# Shaping a nanobody against a Pseudomonadota toxin

The target is a toxin from Pseudomonadota, or possibly one domain of it.

Target sequence: MARKLIRWSPEKDRNLRSDPGRLGIGLRDCARVIIAGQILADIPNPNYPNQRMFVIAIRDYAFAVPYIEENGSIFLKTAFPSRKLTAIYLRRQ

Starting nanobody, numbered sequentially rather than by an antibody scheme: QLQLVESGGGLVQAGGSMRLSCAASRNFGRVFLGWHRQAPGKQRELVAKIFFTFTRAADSVKGRFTISRDNTKNTVYLQMNSLKVEDTAVYYCAASYDFPAPSYWGQGTQVTVSS

Co-folded model of the target and the binder:
């Protein structure tokens, strides 16, 4: 089985980490969770037909992580917290 | 429609090793694959899962059990080492495409660990 590499833009990662709406979470943080196999779901991105999204948990929130497959690797495009996905996957009481 | 068939179960002494196999009727692709188990009187629980090359094992088996896949043979494996009597259960191969309940299950294979 060929090993998939996971990649992302360092500039996008820095921009996301500096955005207060992202809880200080960047793509390298998302990649660590994905590499550890802590993937809650893999779902289509309805706005971009060539993209799918990982659903992962970080700090009690579900994050959507749009990605593409290219050249035998996974490229993470962005990440954002989702209240809808948090309710579905993490269930707040 | 994906069909899953487990094999490799049986009787093994504690401390021993065993490998389970799960053959799929078609290429896996972008599918969550996993092994679950159900001991008598207990709820079915996740043992290990794999998506692409990314894996995770349940805490109770971490370091002892390894999940892997061979896409050329459409097969997922569970290598079980250092087996304990507590590992006795029916083991099920499972697949999920989307949200988290597995959509497809194998028929199960019995693993019995004797002291």
């Amino acid at each position: 089985m060929a090993r998939k590499l996971i990649r992302w833009s360092p500039e996008k990662d820095r921009n996301l980490r500096s955005d207060p709406g992202r809880l200080g979470i960047g793509l390298r943080d998302c990649a660590r969770v994905i590499i550890a196999g802590q993937i809650l779901a893999d779902i289509p991105n309805p706005n971009y037909p060539n993209q799918r999204m990982f659903v992962i948990a970080i700090r009690d929130y579900a994050f959507a992580v749009p990605y593409i497959e290219e050249n035998g690797s996974i490229f993470l495009k962005t990440a954002f917290p989702s209240r809808k996905l948090t309710a579905i996957y993490l269930r707040r009481q | 429609q994906l069909q899953l068939v487990e094999s490799g179960g049986g009787l093994v002494q504690a401390g021993g090793s065993m490998r389970l196999s799960c053959a799929a009727s078609r290429n896996f692709g972008r599918v969550f694959l996993g092994w679950h188990r159900q001991a008598p009187g207990k709820q079915r629980e996740l043992v290990a899962k794999i998506f692409f090359t990314f894996t995770r094992a349940a805490d109770s088996v971490k370091g002892r059990f390894t999940i892997s896949r061979d896409n050329t043979k459409n097969t997922v494996y569970l290598q079980m080492n250092s087996l304990k009597v507590e590992d006795t259960a029916v083991y099920y191969c499972a697949a999920s495409y989307d949200f988290p309940a597995p959509s497809y299950w194998g028929q199960g294979t019995q693993v019995t660990v004797s002291s």

All structures and outcomes here are computed, so each verdict comes from a prediction model and not from an experiment.

## CDR3 and CDR1 along the target's Leu40–Ile43 strand

What does D98S do in the binder's CDR3? It is expected to enhance affinity. Asp98 only grazes the target around Asp42, whereas Ser98 forms a backbone-to-backbone hydrogen bond with that residue. Removing a negative charge near another probably lets the loop settle against the strand. This mutant becomes the baseline, the design that further swaps build on and are compared with.

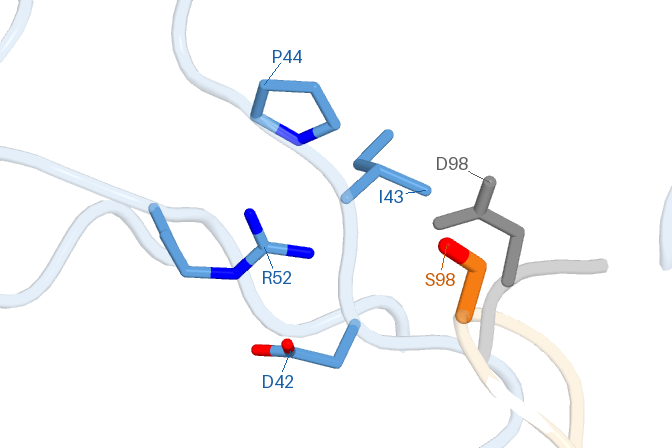
D98S near the target's Asp42, Ile43 and Arg52, with the old side chain gray, the new one orange and target residues blue. Only one of the repeated predictions is pictured each time, with dashes for its possible hydrogen bonds; the description keeps to bonds found in a majority of the models.

How does P100F fare, further along CDR3? Predicted binding is weaker, so the proline stays. Pro100 rests on the target's Leu40, while Phe100 lies against Tyr89 instead, and contacts shift as far away as CDR2. The rigid proline may help hold the loop beside the strand.

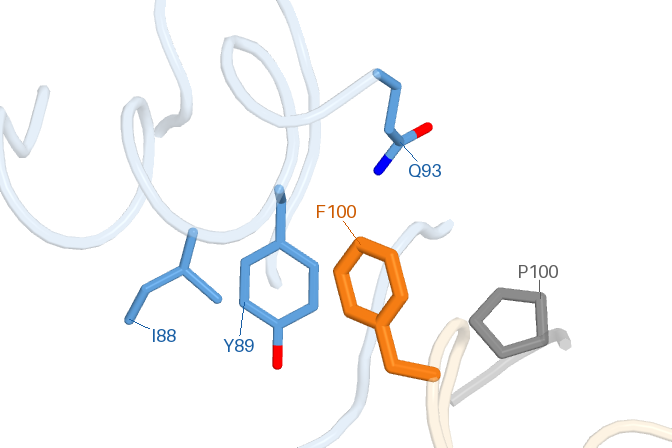
P100F with the target's Ile88, Tyr89 and Gln93, the old binder laid onto the new pose.

What if F99G removes the neighboring ring? Predicted binding is about the same, and the baseline keeps Phe99. The phenylalanine touches the target's Ala41, and glycine merely brushes Leu40. Since a whole aromatic side chain can go, this contact seems to contribute little.

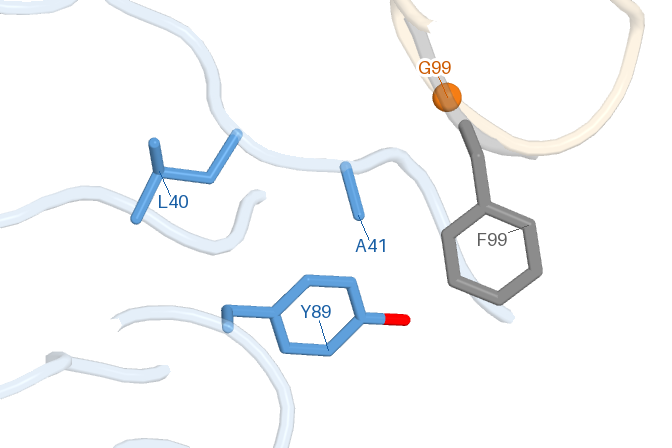
F99G beside the target's Leu40, Ala41 and Tyr89.

What comes of F32L in CDR1? This mutant is expected to be a weaker binder and is set aside. Phe32 covers the target's Ile39, Ala41 and Asp42, but leucine hardly reaches Ile39 and Leu40. The binder's Lys49 gains a hydrogen bond to the Ile39 backbone, apparently too little to replace a broad ring lying on the strand.

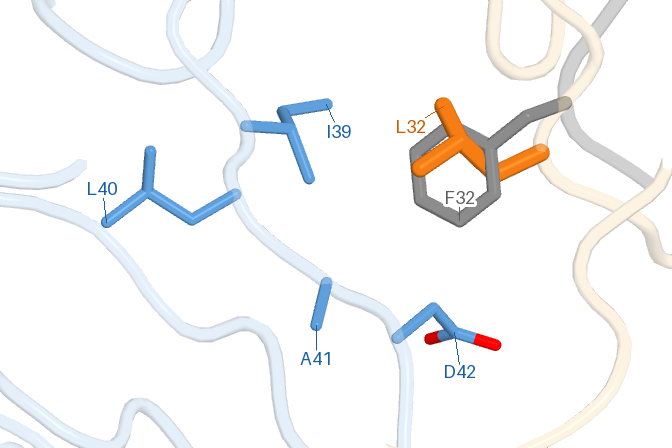
F32L against the target's Ile39, Leu40, Ala41 and Asp42.

What happens when CDR3 takes S98D and P100D together? By the model, the mutant is far less likely to bind, and neither swap is kept. The baseline's Ser98 bonds to the target's Asp42 and its Pro100 meets Leu40, but the mutant cannot be placed reliably. Two added acids near Asp42 could cause repulsion, though their separate effects are unknown.

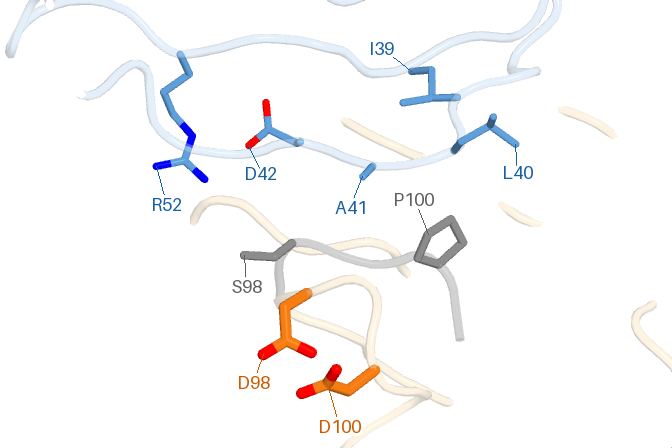
S98D and P100D laid onto the baseline pose, near the target's Leu40, Asp42 and Arg52.

How about S96R, earlier in CDR3? Predicted binding is stronger, and Arg96 joins the baseline. Ser96 has no lasting contact, and even arginine only skims the target's Leu40. The gains appear in CDR2, where the binder's Thr53 meets the target's Arg3 and bonds to the Lys4 backbone, and the binder's Phe54 reaches Ile39. The benefit may be indirect, as the local contact does not explain it.

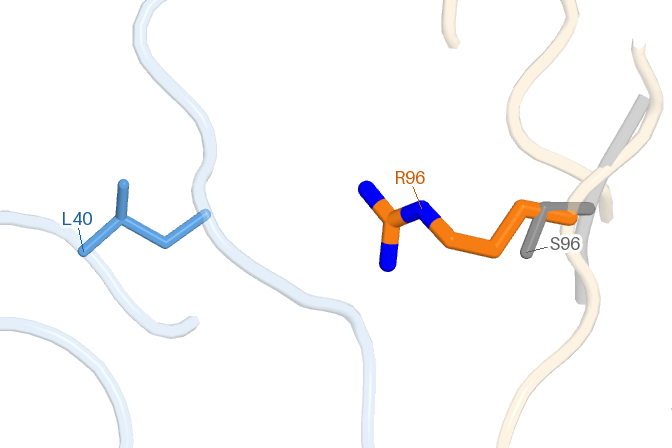
S96R beside the target's Leu40.

## The charged patch at Glu69 and the hydrophobic patch at Ile35

What follows from pairing R30K in CDR1 with R56H in CDR2? The pair is expected to reduce affinity and is dropped. Lys30 keeps the salt bridge to the target's Glu69 but loses arginine's contact with Asp42 and hydrogen bond to Tyr67. His56 still lies on the target's Gly37 and Gln38, adding a hydrogen bond to the latter. The losses suggest that arginine's broad tip is useful at position 30, but neither swap is tested alone.

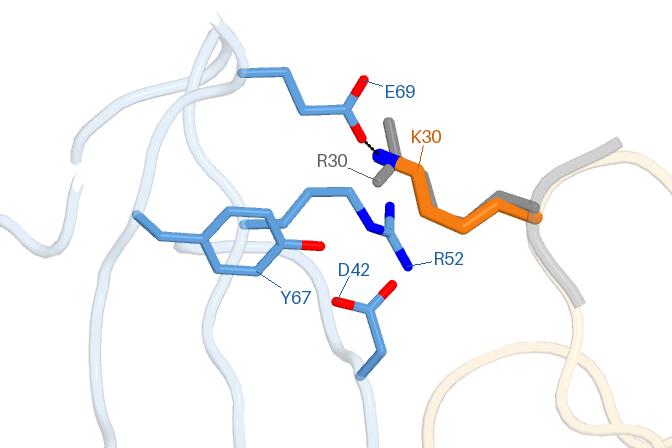
R30K among the target's Asp42, Arg52, Tyr67 and Glu69.

What does F54I, one hydrophobic residue for another, do in CDR2? Predicted binding is much weaker, so the ring stays. The binder's Phe54 nestles among the target's Lys4, Ile6, Ile34, Ile35, Ile39 and Ile74. Isoleucine picks up Leu5 but loses Lys4, Ile6 and Ile74, and the binder's Phe51 and Phe52 shed contacts too. This patch seems to need size and shape as well as hydrophobicity.

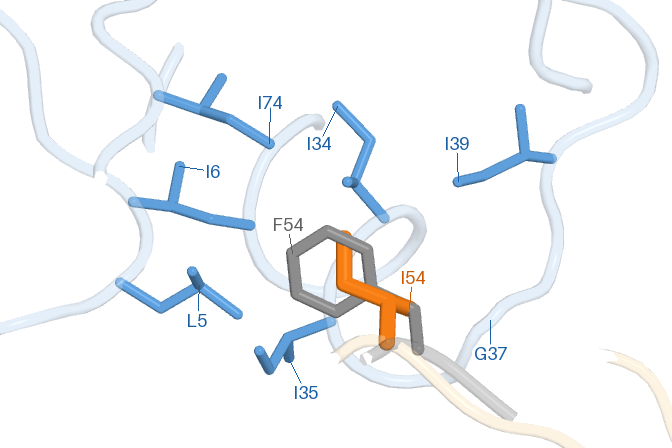
F54I with the target's Leu5, Ile6, Ile34, Ile35, Ile39 and Ile74.

Where do R30E in CDR1 and S98N in CDR3 lead? The result is expected to be a far weaker binder and is discarded. In the baseline, Arg30 pairs with the target's Glu69, while Ser98 bonds to Arg52 and the Asp42 backbone. The mutant has no dependable pose. Glutamate between two target acids is a plausible problem, though Asn98 may contribute.

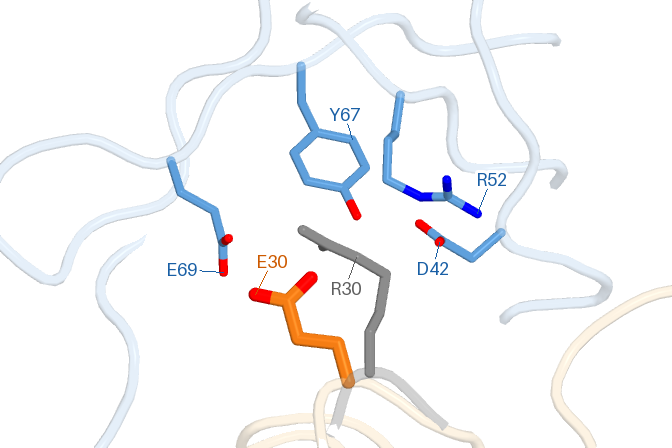
R30E laid onto the baseline pose, with the target's Asp42, Arg52, Tyr67 and Glu69.

## CDR2 at the target's N-terminus and Gly37–Ile39 loop

How does CDR2 respond to F52D with R56Q? Predicted affinity falls, leaving the baseline unchanged. The binder's Phe52 spans the target's Lys4, Phe54, Tyr67, Glu69 and Ile74. Asp52 trades most of that for a salt bridge to Lys4 and sits near the like-charged Glu69, which loses its bridge to the binder's Arg30. Gln56 keeps the target's Gly37 but lets go of Gln38, so either swap could carry a cost.

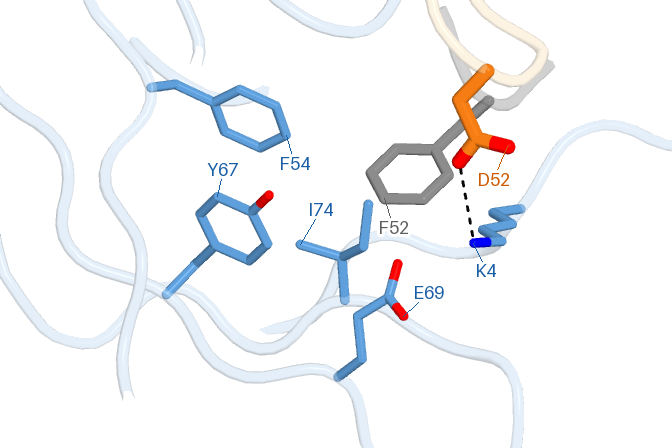
F52D among the target's Lys4, Phe54, Tyr67, Glu69 and Ile74.

And T53I, one position along? The model makes this mutant less likely to bind, so threonine remains. Thr53 lies along the target's Met1, Arg3 and Lys4 and hydrogen-bonds to the Lys4 backbone. Ile53 touches Leu5 instead, and the binder's Phe52 loses several partners. A small polar residue probably suits this stretch of backbone better.

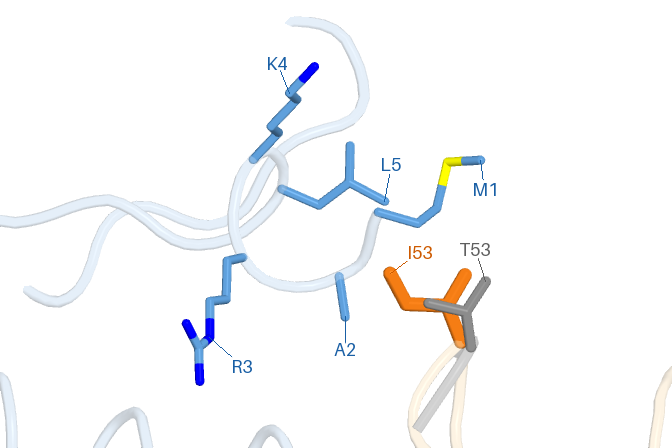
T53I beside the target's Met1 through Leu5.

What is the effect of F54Q in CDR2 plus R96N in CDR3? They are expected to reduce affinity sharply and are not carried forward. The baseline's Phe54 sits among the target's isoleucines while Arg96 only grazes Leu40, and no convincing arrangement emerges for the mutant. A polar amide would be a poor match for that oily patch, although the loss of Arg96 may also count.

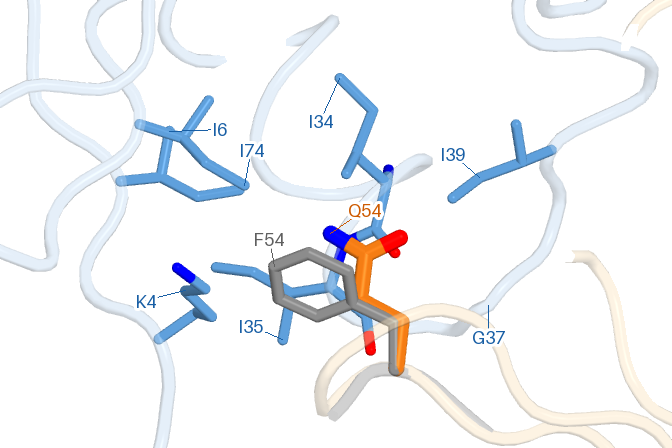
F54Q laid onto the baseline pose, among the target's Ile6, Ile34, Ile35, Ile39 and Ile74.

What does K49Y bring at the start of CDR2? Binding becomes far less likely, by the model, and the lysine is retained. Lys49 donates a hydrogen bond to the backbone of the target's Ile39. A stiff, bulky tyrosine may not fit where a flexible lysine does, but the mutant's placement is too uncertain to confirm this.

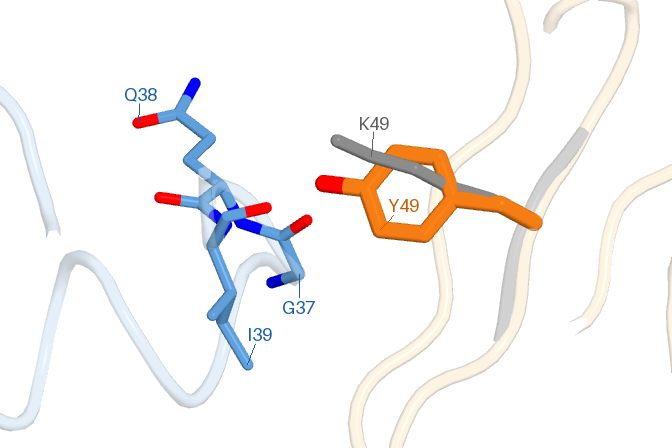
K49Y laid onto the baseline pose, beside the target's Gly37, Gln38 and Ile39.

How does F51R play out in the same loop? It is expected to give a much weaker binder, so the baseline stands. Phe51 presses against the target's Ile39, Asp42 and Phe54, whereas the arginine mutant finds no trustworthy pose. Despite the nearby acid, this partly hydrophobic surface appears to prefer a ring to a positive charge.

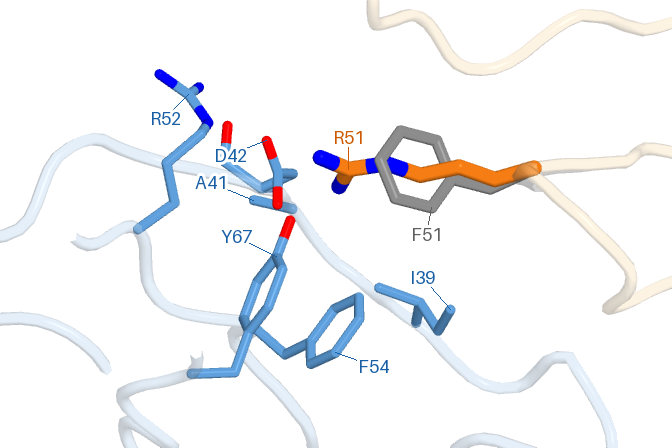
F51R laid onto the baseline pose, near the target's Ile39, Asp42, Arg52 and Phe54.

What about F52L together with R56N in CDR2? This mutant is expected to be a stronger binder and becomes the baseline. Leu52 makes only light contact with the target's Met1, Lys4 and Ile74, in place of phenylalanine's wider packing. Asn56 stays on the target's Gly37 and adds hydrogen bonds to Gln38 and the Ala36 backbone, which arginine lacks. Those bonds may outweigh the lost packing, but the credit belongs to the pair.

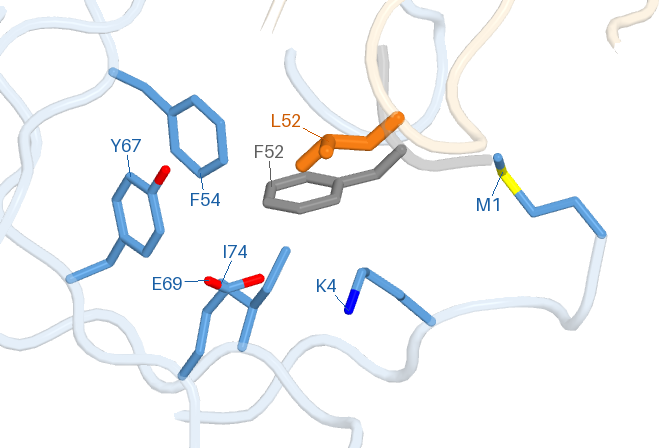
F52L with the target's Met1, Lys4, Phe54, Tyr67, Glu69 and Ile74.

## In and around the contacts with Leu40 and Asp42

What does Y97E change in CDR3? Predicted affinity is essentially unmoved, and Tyr97 stays. Neither tyrosine nor glutamate makes a persistent contact with the target, which probably explains why a new charge is tolerated here.

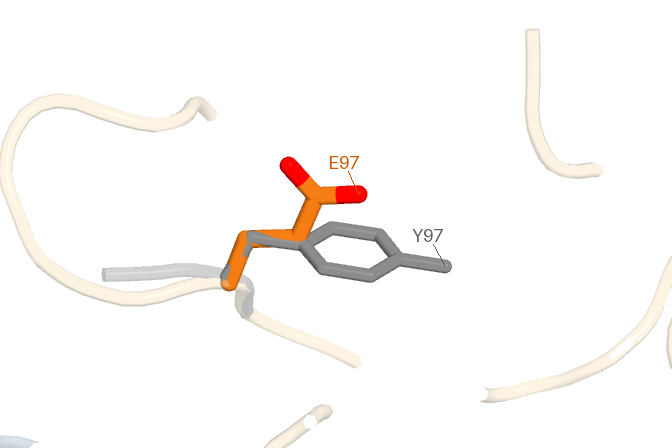
Y97E, with no target residue close enough to be drawn.

How do V31I in CDR1 and F51Y in CDR2 fare together? They are expected to enhance affinity, and both enter the baseline. Position 31 has no stable target contact before or after. Phe51 touches the target's Asp42 and Phe54, while Tyr51 lies on Ile39 and Asp42 and hydrogen-bonds to the latter. A ring with a hydroxyl plausibly suits this mixed surface, though an indirect effect of Ile31 cannot be excluded.

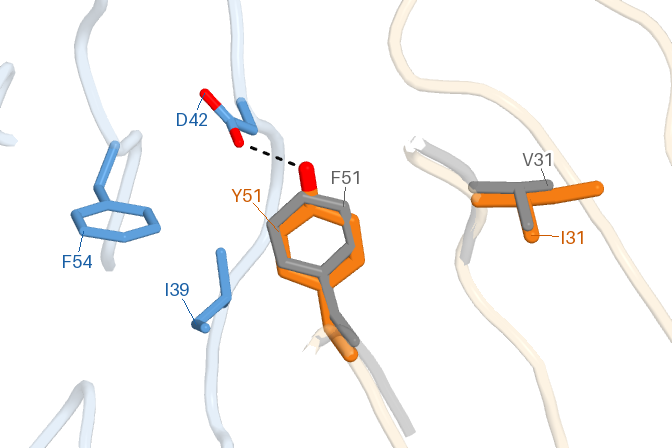
F51Y and V31I with the target's Ile39, Asp42 and Phe54.

What happens with R96V and S98L in CDR3? Predicted binding is far weaker, and both swaps are rejected. In this baseline, Arg96 hydrogen-bonds to the backbone of the target's Leu40, while Ser98 touches Ala41 and bonds to the Asp42 backbone. Neither replacement holds a contact, suggesting that the hydrophobic pair cannot keep this part of the loop on the strand.

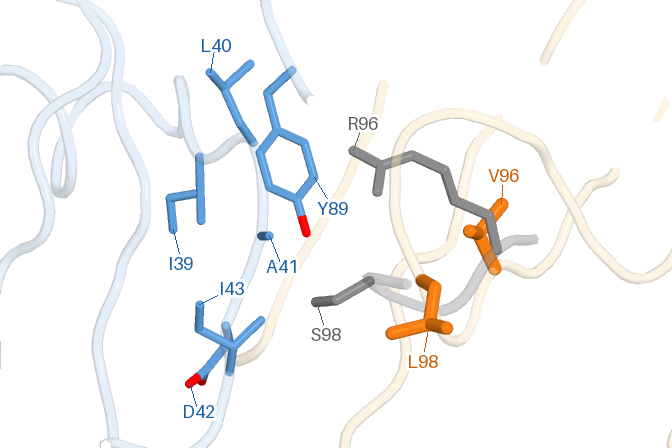
R96V and S98L beside the target's Ile39 through Ile43 and Tyr89.

## The whole interface

The best design carries V31I, F51Y, F52L, R56N, S96R and D98S. It is expected to be a much stronger binder than the starting nanobody, and its interface is modelled with confidence.

Final sequence: QLQLVESGGGLVQAGGSMRLSCAASRNFGRIFLGWHRQAPGKQRELVAKIYLTFTNAADSVKGRFTISRDNTKNTVYLQMNSLKVEDTAVYYCAARYSFPAPSYWGQGTQVTVSS

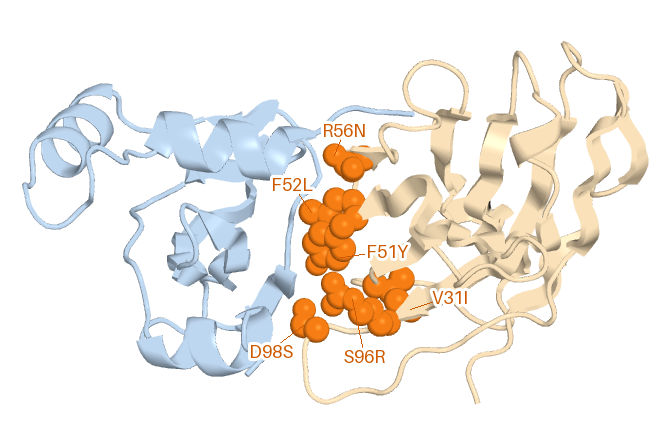
The final complex, with the target pale blue, the binder pale orange and side chains that differ from the start as orange spheres.

The predictions favor aromatic rings at the heart of the binder's interface: Phe54 in the target's isoleucine patch, Phe32 across Ile39 to Ala41, and Tyr51 against Ile39 and Asp42. Even isoleucine at 54 or leucine at 32 weakens predicted binding.

Around those rings, they favor polar residues that hydrogen-bond to the target's backbone: the binder's Thr53 to Lys4, Asn56 to Ala36, Arg96 to Leu40 and Ser98 to Asp42. They also favor keeping Lys49, which ends up bonded to the target's Gln38, and Arg30, which bridges Asp42 and Glu69. The evidence for Arg30, Asn56 and the tyrosine at 51 comes from paired swaps, so it is less direct.

Binder positions 97 and 99 tolerate the swaps tried, position 52 accepts leucine alongside Asn56, and position 100 does best as proline. The predictions argue against acids facing the target's Asp42 or Glu69, arginine at 51, tyrosine at 49, a polar residue at 54, and hydrophobic replacements for the residues that bond to the target's backbone.